The target is an anti-sigma factor antagonist from Bacteroidota, or possibly one domain of it. Its site is a mostly helical surface that mixes hydrophobic side chains with polar ones and lysines. The binder is a nanobody, numbered sequentially along its chain. All structures and binding outcomes here were computed, and none was measured.

Target sequence: MEFTYKIEEKKDYCVLHFSGNLIEKSQALEMFDRFEELLNKDCKKFVIDMAGFKYMNSTGLNTLITILTKARKSGGEAIIASVPDNIKSLMLITKLNNIFTIAGNESEAEKLFLKEA

Starting binder: QVQLVESGGGLVQAGGSLKVSCAASGRISFIFMMAWFRQAPGKEREFVSGIDYFLSTDYADSVKGRFTISRDNTKNTVSLQMDSLKPEDTAVYYCAAADDGLYDDEDEKEYDYWGQGTQVTVSS

Structure prediction before any mutation:
Amino acid sequence: MEFTYKIEEKKDYCVLHFSGNLIEKSQALEMFDRFEELLNKDCKKFVIDMAGFKYMNSTGLNTLITILTKARKSGGEAIIASVPDNIKSLMLITKLNNIFTIAGNESEAEKLFLKEA
Amino acid sequence: QVQLVESGGGLVQAGGSLKVSCAASGRISFIFMMAWFRQAPGKEREFVSGIDYFLSTDYADSVKGRFTISRDNTKNTVSLQMDSLKPEDTAVYYCAAADDGLYDDEDEKEYDYWGQGTQVTVSS
């Protein structure tokens, strides 16, 4: 019902595990603060793991795009993984799949980052 | 890179309507957020309305119900229909845009591109 997140810092990238529902800007404010802290610690490669995620509206999708674009602006990259079918369809309709990288799961995302070497 | 050009400003009587538009040109790969700010003489520039790529809108309280923002993603244009205009709406209206998502769409510091502004004057 609520939005929750978990941060996992790995050797070469960081993972943001999203769970629940994201429908209001206020739900993401603390997560944004933590994300900026990671960027300041020079973590610039991110996996957004959506396996536990259930629902978002356009405000929630805005939050996802903010993370992805801020990572790129800092010289890094973000890959979204385990995207629920309804969100994947929305990204196709809006053509965001042409701009951002989507992986089937975190393991696939890790391989894509290693290929960027 | 991205250049924003506003149009449609002018003089209108109180209670009247006016539409301002903004077109983006140049090397455009992706514009996530487009917005209107305004600056009245002697005042700080303030947020008026914004619209993201998904057509989700936001409005300052002072214009809710009177102004309608719209966006055409294929032409990279944003428009602001201003109805029931008041003398206090008199200002230079600026188009703004950002390539990336914003933490706070009302914060002018988060916007990457700005137009030169168009004057809107509402007579009493």

At the start, the binder's Phe30 and Phe32 in CDR1 and Phe54 in CDR2 covered a patch formed by the target's Leu61, Asn62, Ile65, Thr94, Leu96 and Ile99. Acidic residues in CDR3 paired with target lysines.

The first variant, D100Y+L102F, was predicted to bind less tightly than the starting design. In CDR3, Asp100 had formed salt bridges with the target's Lys70 and Lys73, and the backbone of Leu102 had hydrogen-bonded to Thr66. With aromatic rings at both positions, no reliable pose emerged, and neither mutation could be blamed individually.

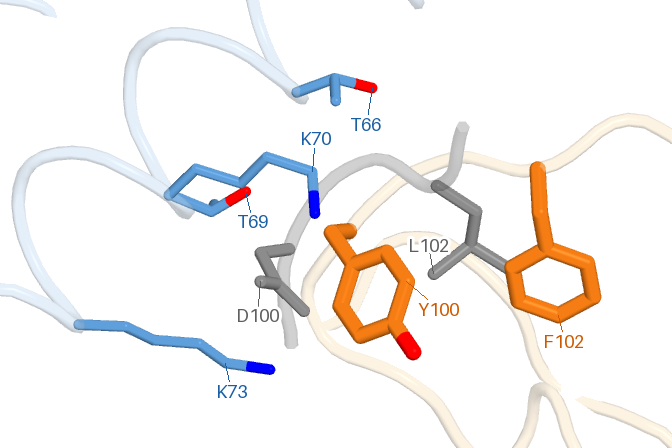
D100Y+L102F beside target Thr66, Thr69, Lys70 and Lys73, with old side chains gray, new ones orange and target residues blue. Each close-up shows one of several predicted models, with close polar atoms joined by dashes; the text counts only contacts that most of the models share.

S56Y+G101Y looked like a downgrade in the model. Ser56 in CDR2 had only grazed the target's Ser58, while Gly101 in CDR3 had made a backbone hydrogen bond to Thr69. The variant could not be placed with confidence, perhaps because a tyrosine crowded that close backbone approach.

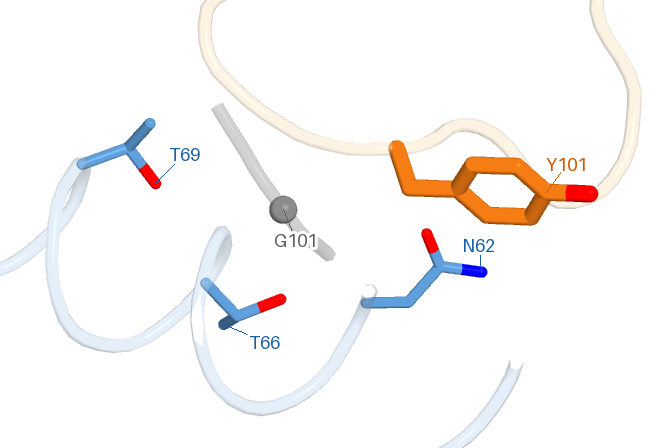
G101Y with target Asn62, Thr66 and Thr69.

The binder with F54L was expected to bind more avidly, and it became the best design so far. Phe54 had rested on the target's Leu61, Ile65, Thr94 and Leu96, whereas leucine kept only Leu61 and Thr94. In CDR3, Gly101 gained a backbone hydrogen bond to target Lys70, and Asp105 lost its salt bridge to Lys25. A smaller hydrophobic side chain may have let the loops settle more comfortably.

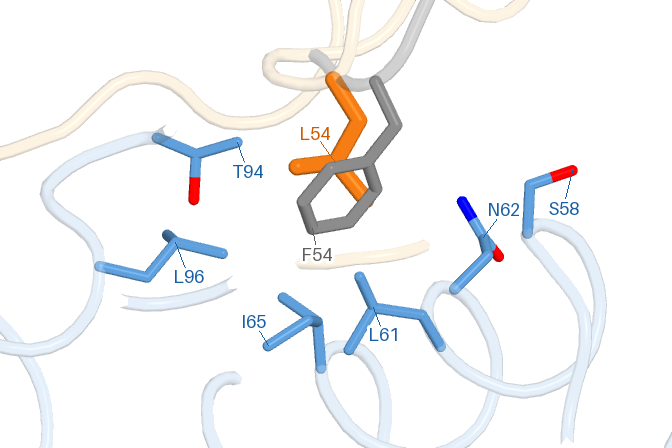
F54L with target Leu61, Ile65, Thr94 and Leu96.

L102I scored worse for predicted binding than the F54L design. Leu102 now had a backbone hydrogen bond to the target's Lys25, but isoleucine merely brushed Asn62 and Thr66. Although the binder's Phe30 reached Leu96, its Asp52 lost a hydrogen bond to Asn62, and both Gly101 and Glu110 let go of Lys70. The altered branching seemed to unsettle this particular pose.

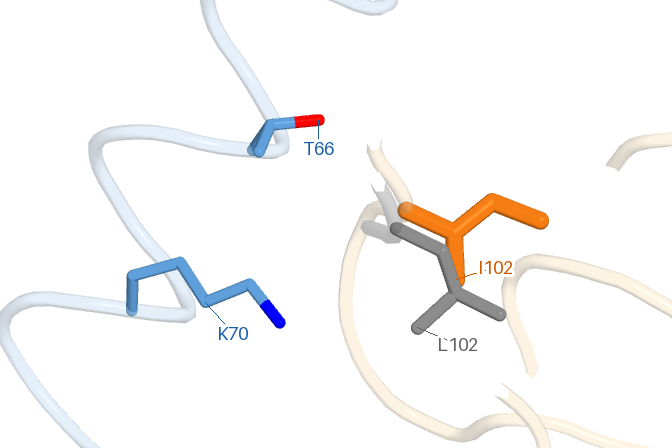
L102I with target Thr66 and Lys70.

After M33A, modelled binding moved downward. Neither side chain at this CDR1 position touched the target consistently, and the binder's Asp105 even regained its salt bridge to Lys25. The contacts did not explain the decline, though methionine may have supported the loops from within.

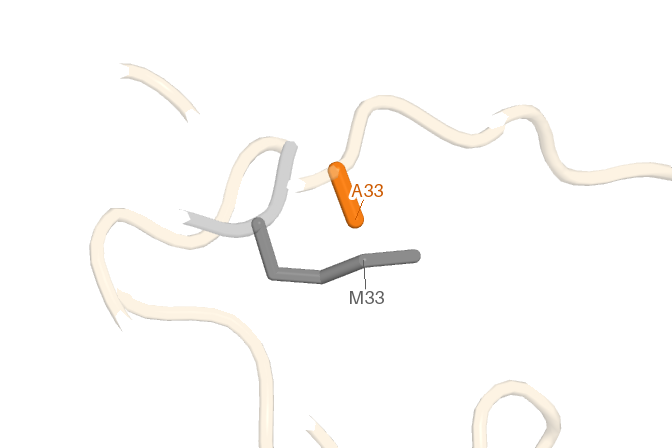
M33A, with no target residue close enough to be drawn.

With D52W, predicted affinity stayed about where it was, and the mutation was not kept. In CDR2, Asp52 had hydrogen-bonded to the target's Asn62; tryptophan lay against that residue instead, and the binder's Ser56 supplied a replacement bond. Contacts gained by Leu54 and Asp105 apparently balanced those lost by Asp100 and Tyr103.

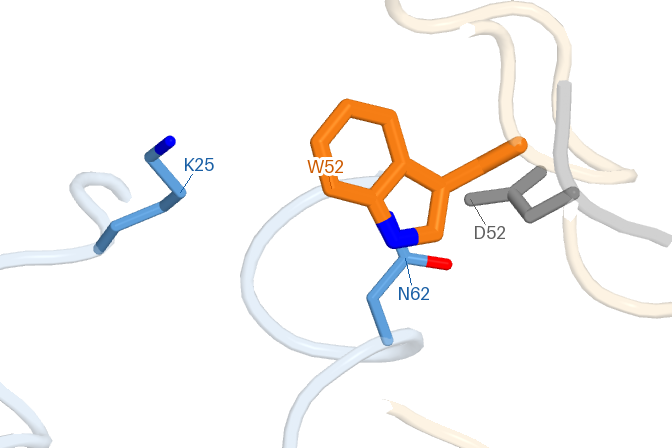
D52W with target Lys25 and Asn62.

D100F+D112E was predicted to bind less tightly than the best design so far. Phenylalanine still lay against the target's Thr69, Lys70 and Lys73 but could not form the salt bridges of Asp100. Farther along CDR3, glutamate failed to keep the bridge from Asp112 to Lys73. Losing these charge pairs with little in return may have been the cost.

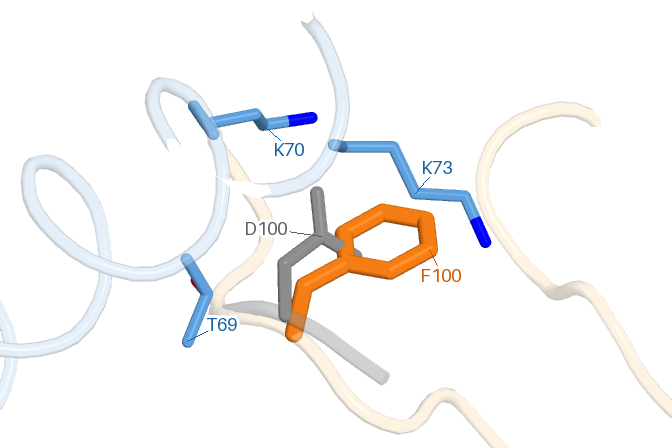
D100F with target Thr69, Lys70 and Lys73.

D100N+Y103D came out as a large predicted downgrade. Asparagine removed the charge that paired with the target's Lys70 and Lys73. Tyr103 in CDR3 had leaned on the target's Phe32, Glu36, Thr66 and Lys70 and hydrogen-bonded to Glu36, so aspartate both removed a ring and risked repelling that glutamate. No dependable pose was found, and the two effects could not be separated.

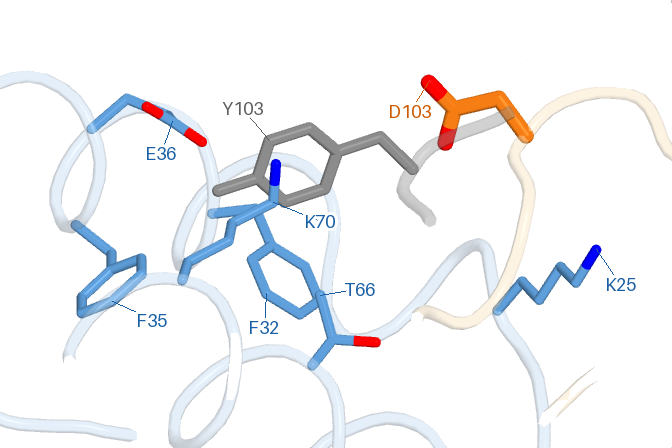
Y103D with target Phe32, Glu36, Thr66 and Lys70.

The binder with D100R was expected to bind far more avidly, and the mutation joined F54L in the best design so far. Arginine gave up both lysine salt bridges and rested only on the target's Thr69, and the pose shifted. The binder's Phe30 gained Ile65 and Leu96, and its Phe32 traded Ile65 for Leu61, while Asp52 lost its bond to Asn62 and Leu54 left Thr94. Reversing the charge beside the lysines may have pushed the binder into a better fit on the hydrophobic patch.

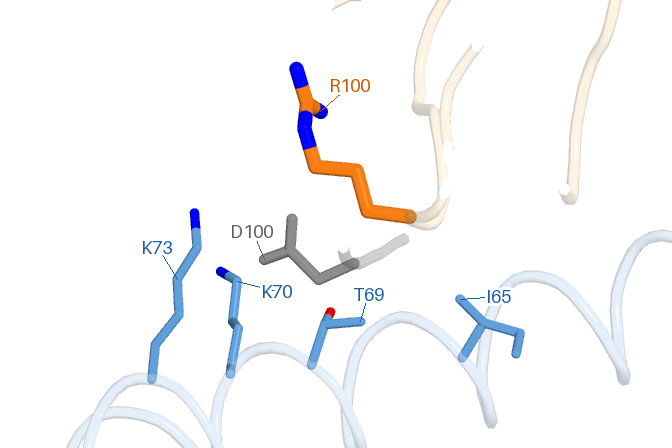
D100R with target Ile65, Thr69, Lys70 and Lys73.

Against this new reference, L54V scored far worse for predicted binding. Leu54 now sat on the target's Asn57 and Leu61, and valine yielded no trustworthy pose. Being shorter and branched close to the backbone, it probably could not fill the same space.

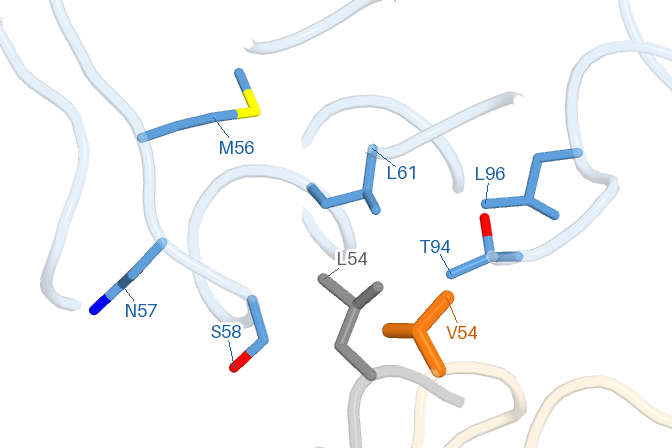
L54V with target Asn57, Leu61, Thr94 and Leu96.

After G101L, modelled binding dropped steeply. Gly101 had been in light contact with the target's Asn62, Ile65 and Thr66, and with leucine the complex could not be reliably modelled. As the earlier tyrosine had hinted, the loop may have had no room for a bulky side chain here, or may have needed glycine's flexibility.

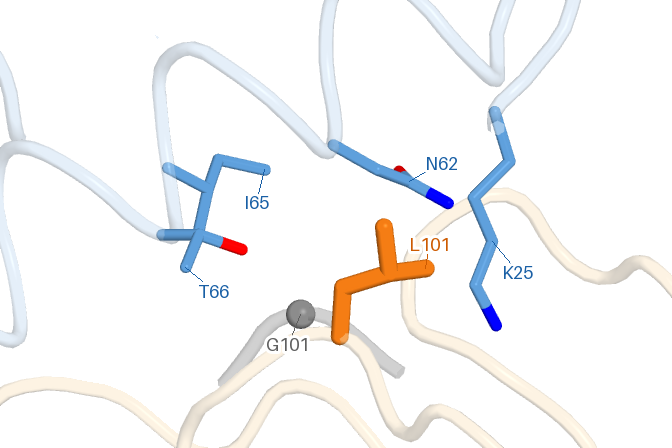
G101L with target Asn62, Ile65 and Thr66.

With L54I, predicted affinity fell sharply. Isoleucine kept the target's Asn57 and Leu61 and added Met56 and Ser58, and the binder's Ser56 gained a hydrogen bond to Ser58. However, neighbouring Tyr53 lost its hold on Leu61. Isoleucine and valine both branch at the beta carbon, which suggested that shape mattered more here than extra contacts.

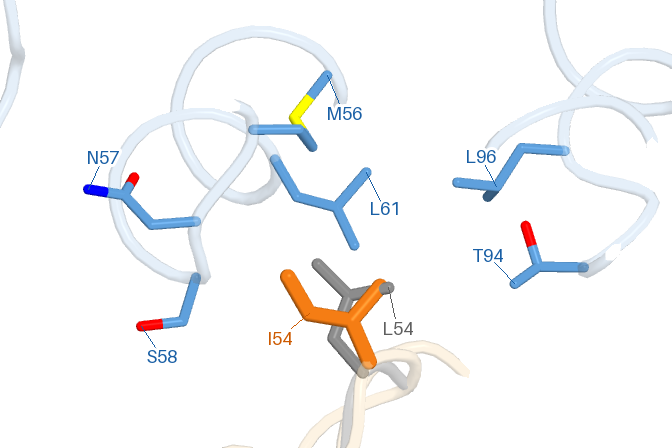
L54I with target Met56, Asn57, Ser58 and Leu61.

D58Y+L102I was predicted to bind more tightly than the best design so far, and both mutations were carried forward. In CDR2, Asp58 had made no lasting contact; tyrosine skimmed the target's Ser58, to which the binder's Ser56 gained a hydrogen bond. Ile102 preserved leucine's backbone bonds to Lys25 and Asn62. L102I alone had been unfavorable before the pose shifted, so either its effect had changed or D58Y outweighed it.

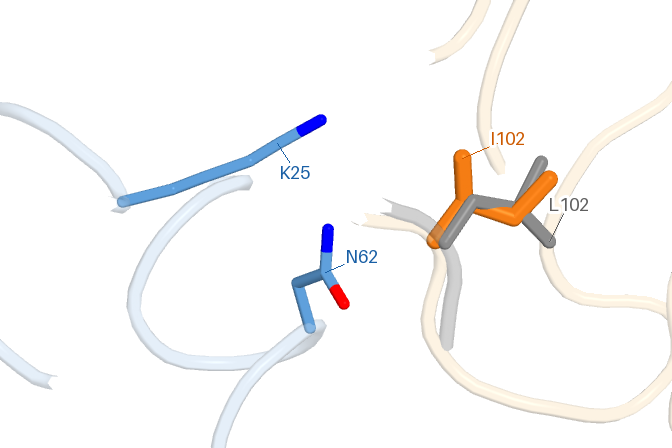
L102I with target Lys25 and Asn62.

Y58Q looked like a wash in the model, and tyrosine stayed. Glutamine made no persistent contact, and the bond from the binder's Ser56 to the target's Ser58 disappeared. Neither that bond nor the aromatic ring therefore seemed essential.

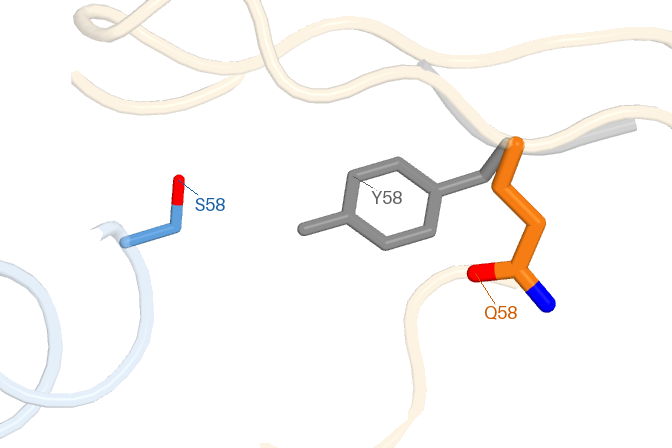
Y58Q with target Ser58.

The binder with F32L was expected to bind much less avidly. Its Phe32 had lain across the target's Leu61 and Asn62, whereas leucine touched Ile65 instead. The broad, flat ring probably covered this part of the helix in a way that a smaller aliphatic side chain could not.

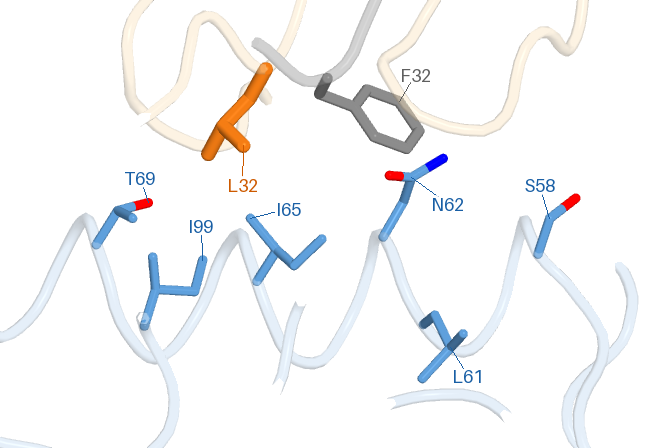
F32L with target Leu61, Asn62 and Ile65.

F30E+Y53D scored far worse for predicted binding. Phe30 had covered the target's Ile65, Leu96 and Ile99, while Tyr53 had nestled against Leu61, Thr94 and Leu96 and hydrogen-bonded to the backbone of Thr94. The variant had no credible pose. Burying carboxylates on a hydrophobic surface is costly, although the share of each mutation was unknown.

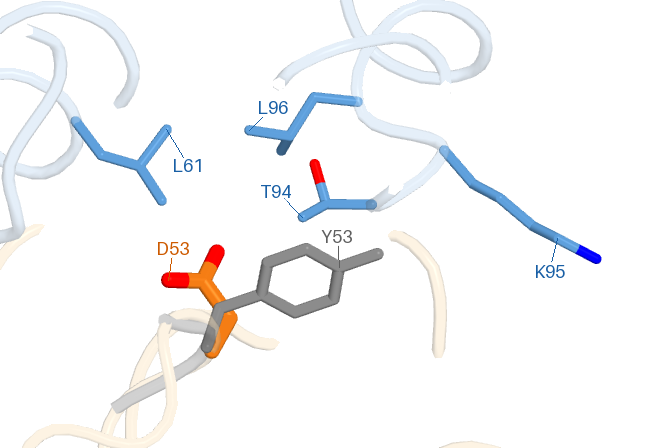
Y53D laid onto the earlier design's pose, with target Leu61, Thr94, Lys95 and Leu96.

After S29N, modelled binding moved neither up nor down to any clear degree, and serine was retained. Both small polar side chains at this CDR1 position only grazed the target's Ile99, consistent with a tolerant spot at the rim.

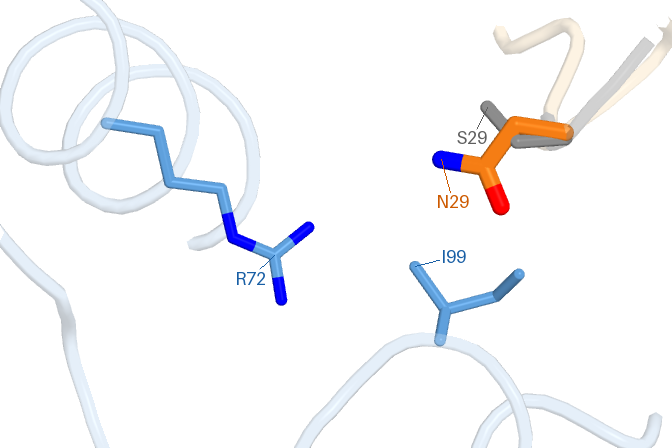
S29N with target Arg72 and Ile99.

The best design overall carried F54L+D58Y+D100R+L102I. It had a confidently modelled interface and was predicted to bind far better than the start.

Final binder: QVQLVESGGGLVQAGGSLKVSCAASGRISFIFMMAWFRQAPGKEREFVSGIDYLLSTYYADSVKGRFTISRDNTKNTVSLQMDSLKPEDTAVYYCAAADRGIYDDEDEKEYDYWGQGTQVTVSS

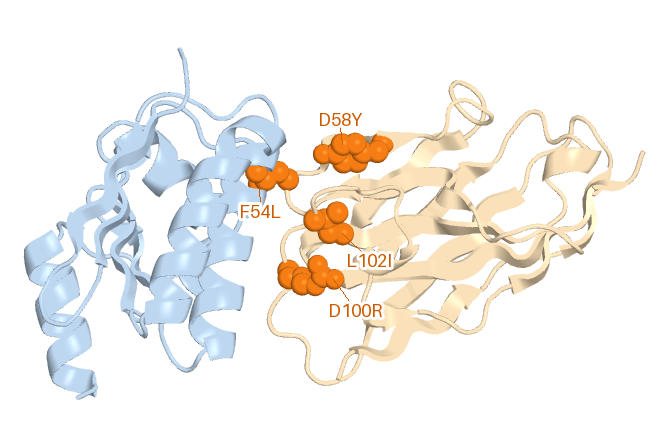
The whole final complex, with the target pale blue, the binder pale orange and the side chains that differ from the start as orange spheres.

For this target, the predictions favored covering the hydrophobic patch of Leu61, Ile65, Leu96 and Ile99 with the binder's aromatic Phe30, Phe32 and Tyr53, with the clearest individual evidence for Phe32. Beside them, position 54 did best with leucine. In CDR3, they favored arginine at 100 against target Thr69, even at the expense of salt bridges, and glycine at 101. The backbone of Ile102 bonded to target Lys25 and Asn62, while Tyr103 bonded to Lys25 and rested on Lys25 and Leu29.

Binder positions 29 and 58 appeared more forgiving, as did 52 in the earlier pose. The predictions argued against beta-branched residues at 54, bulk at 101, a smaller aliphatic residue at 32, trimming Met33 to alanine, and placing acidic side chains where aromatic rings met the target.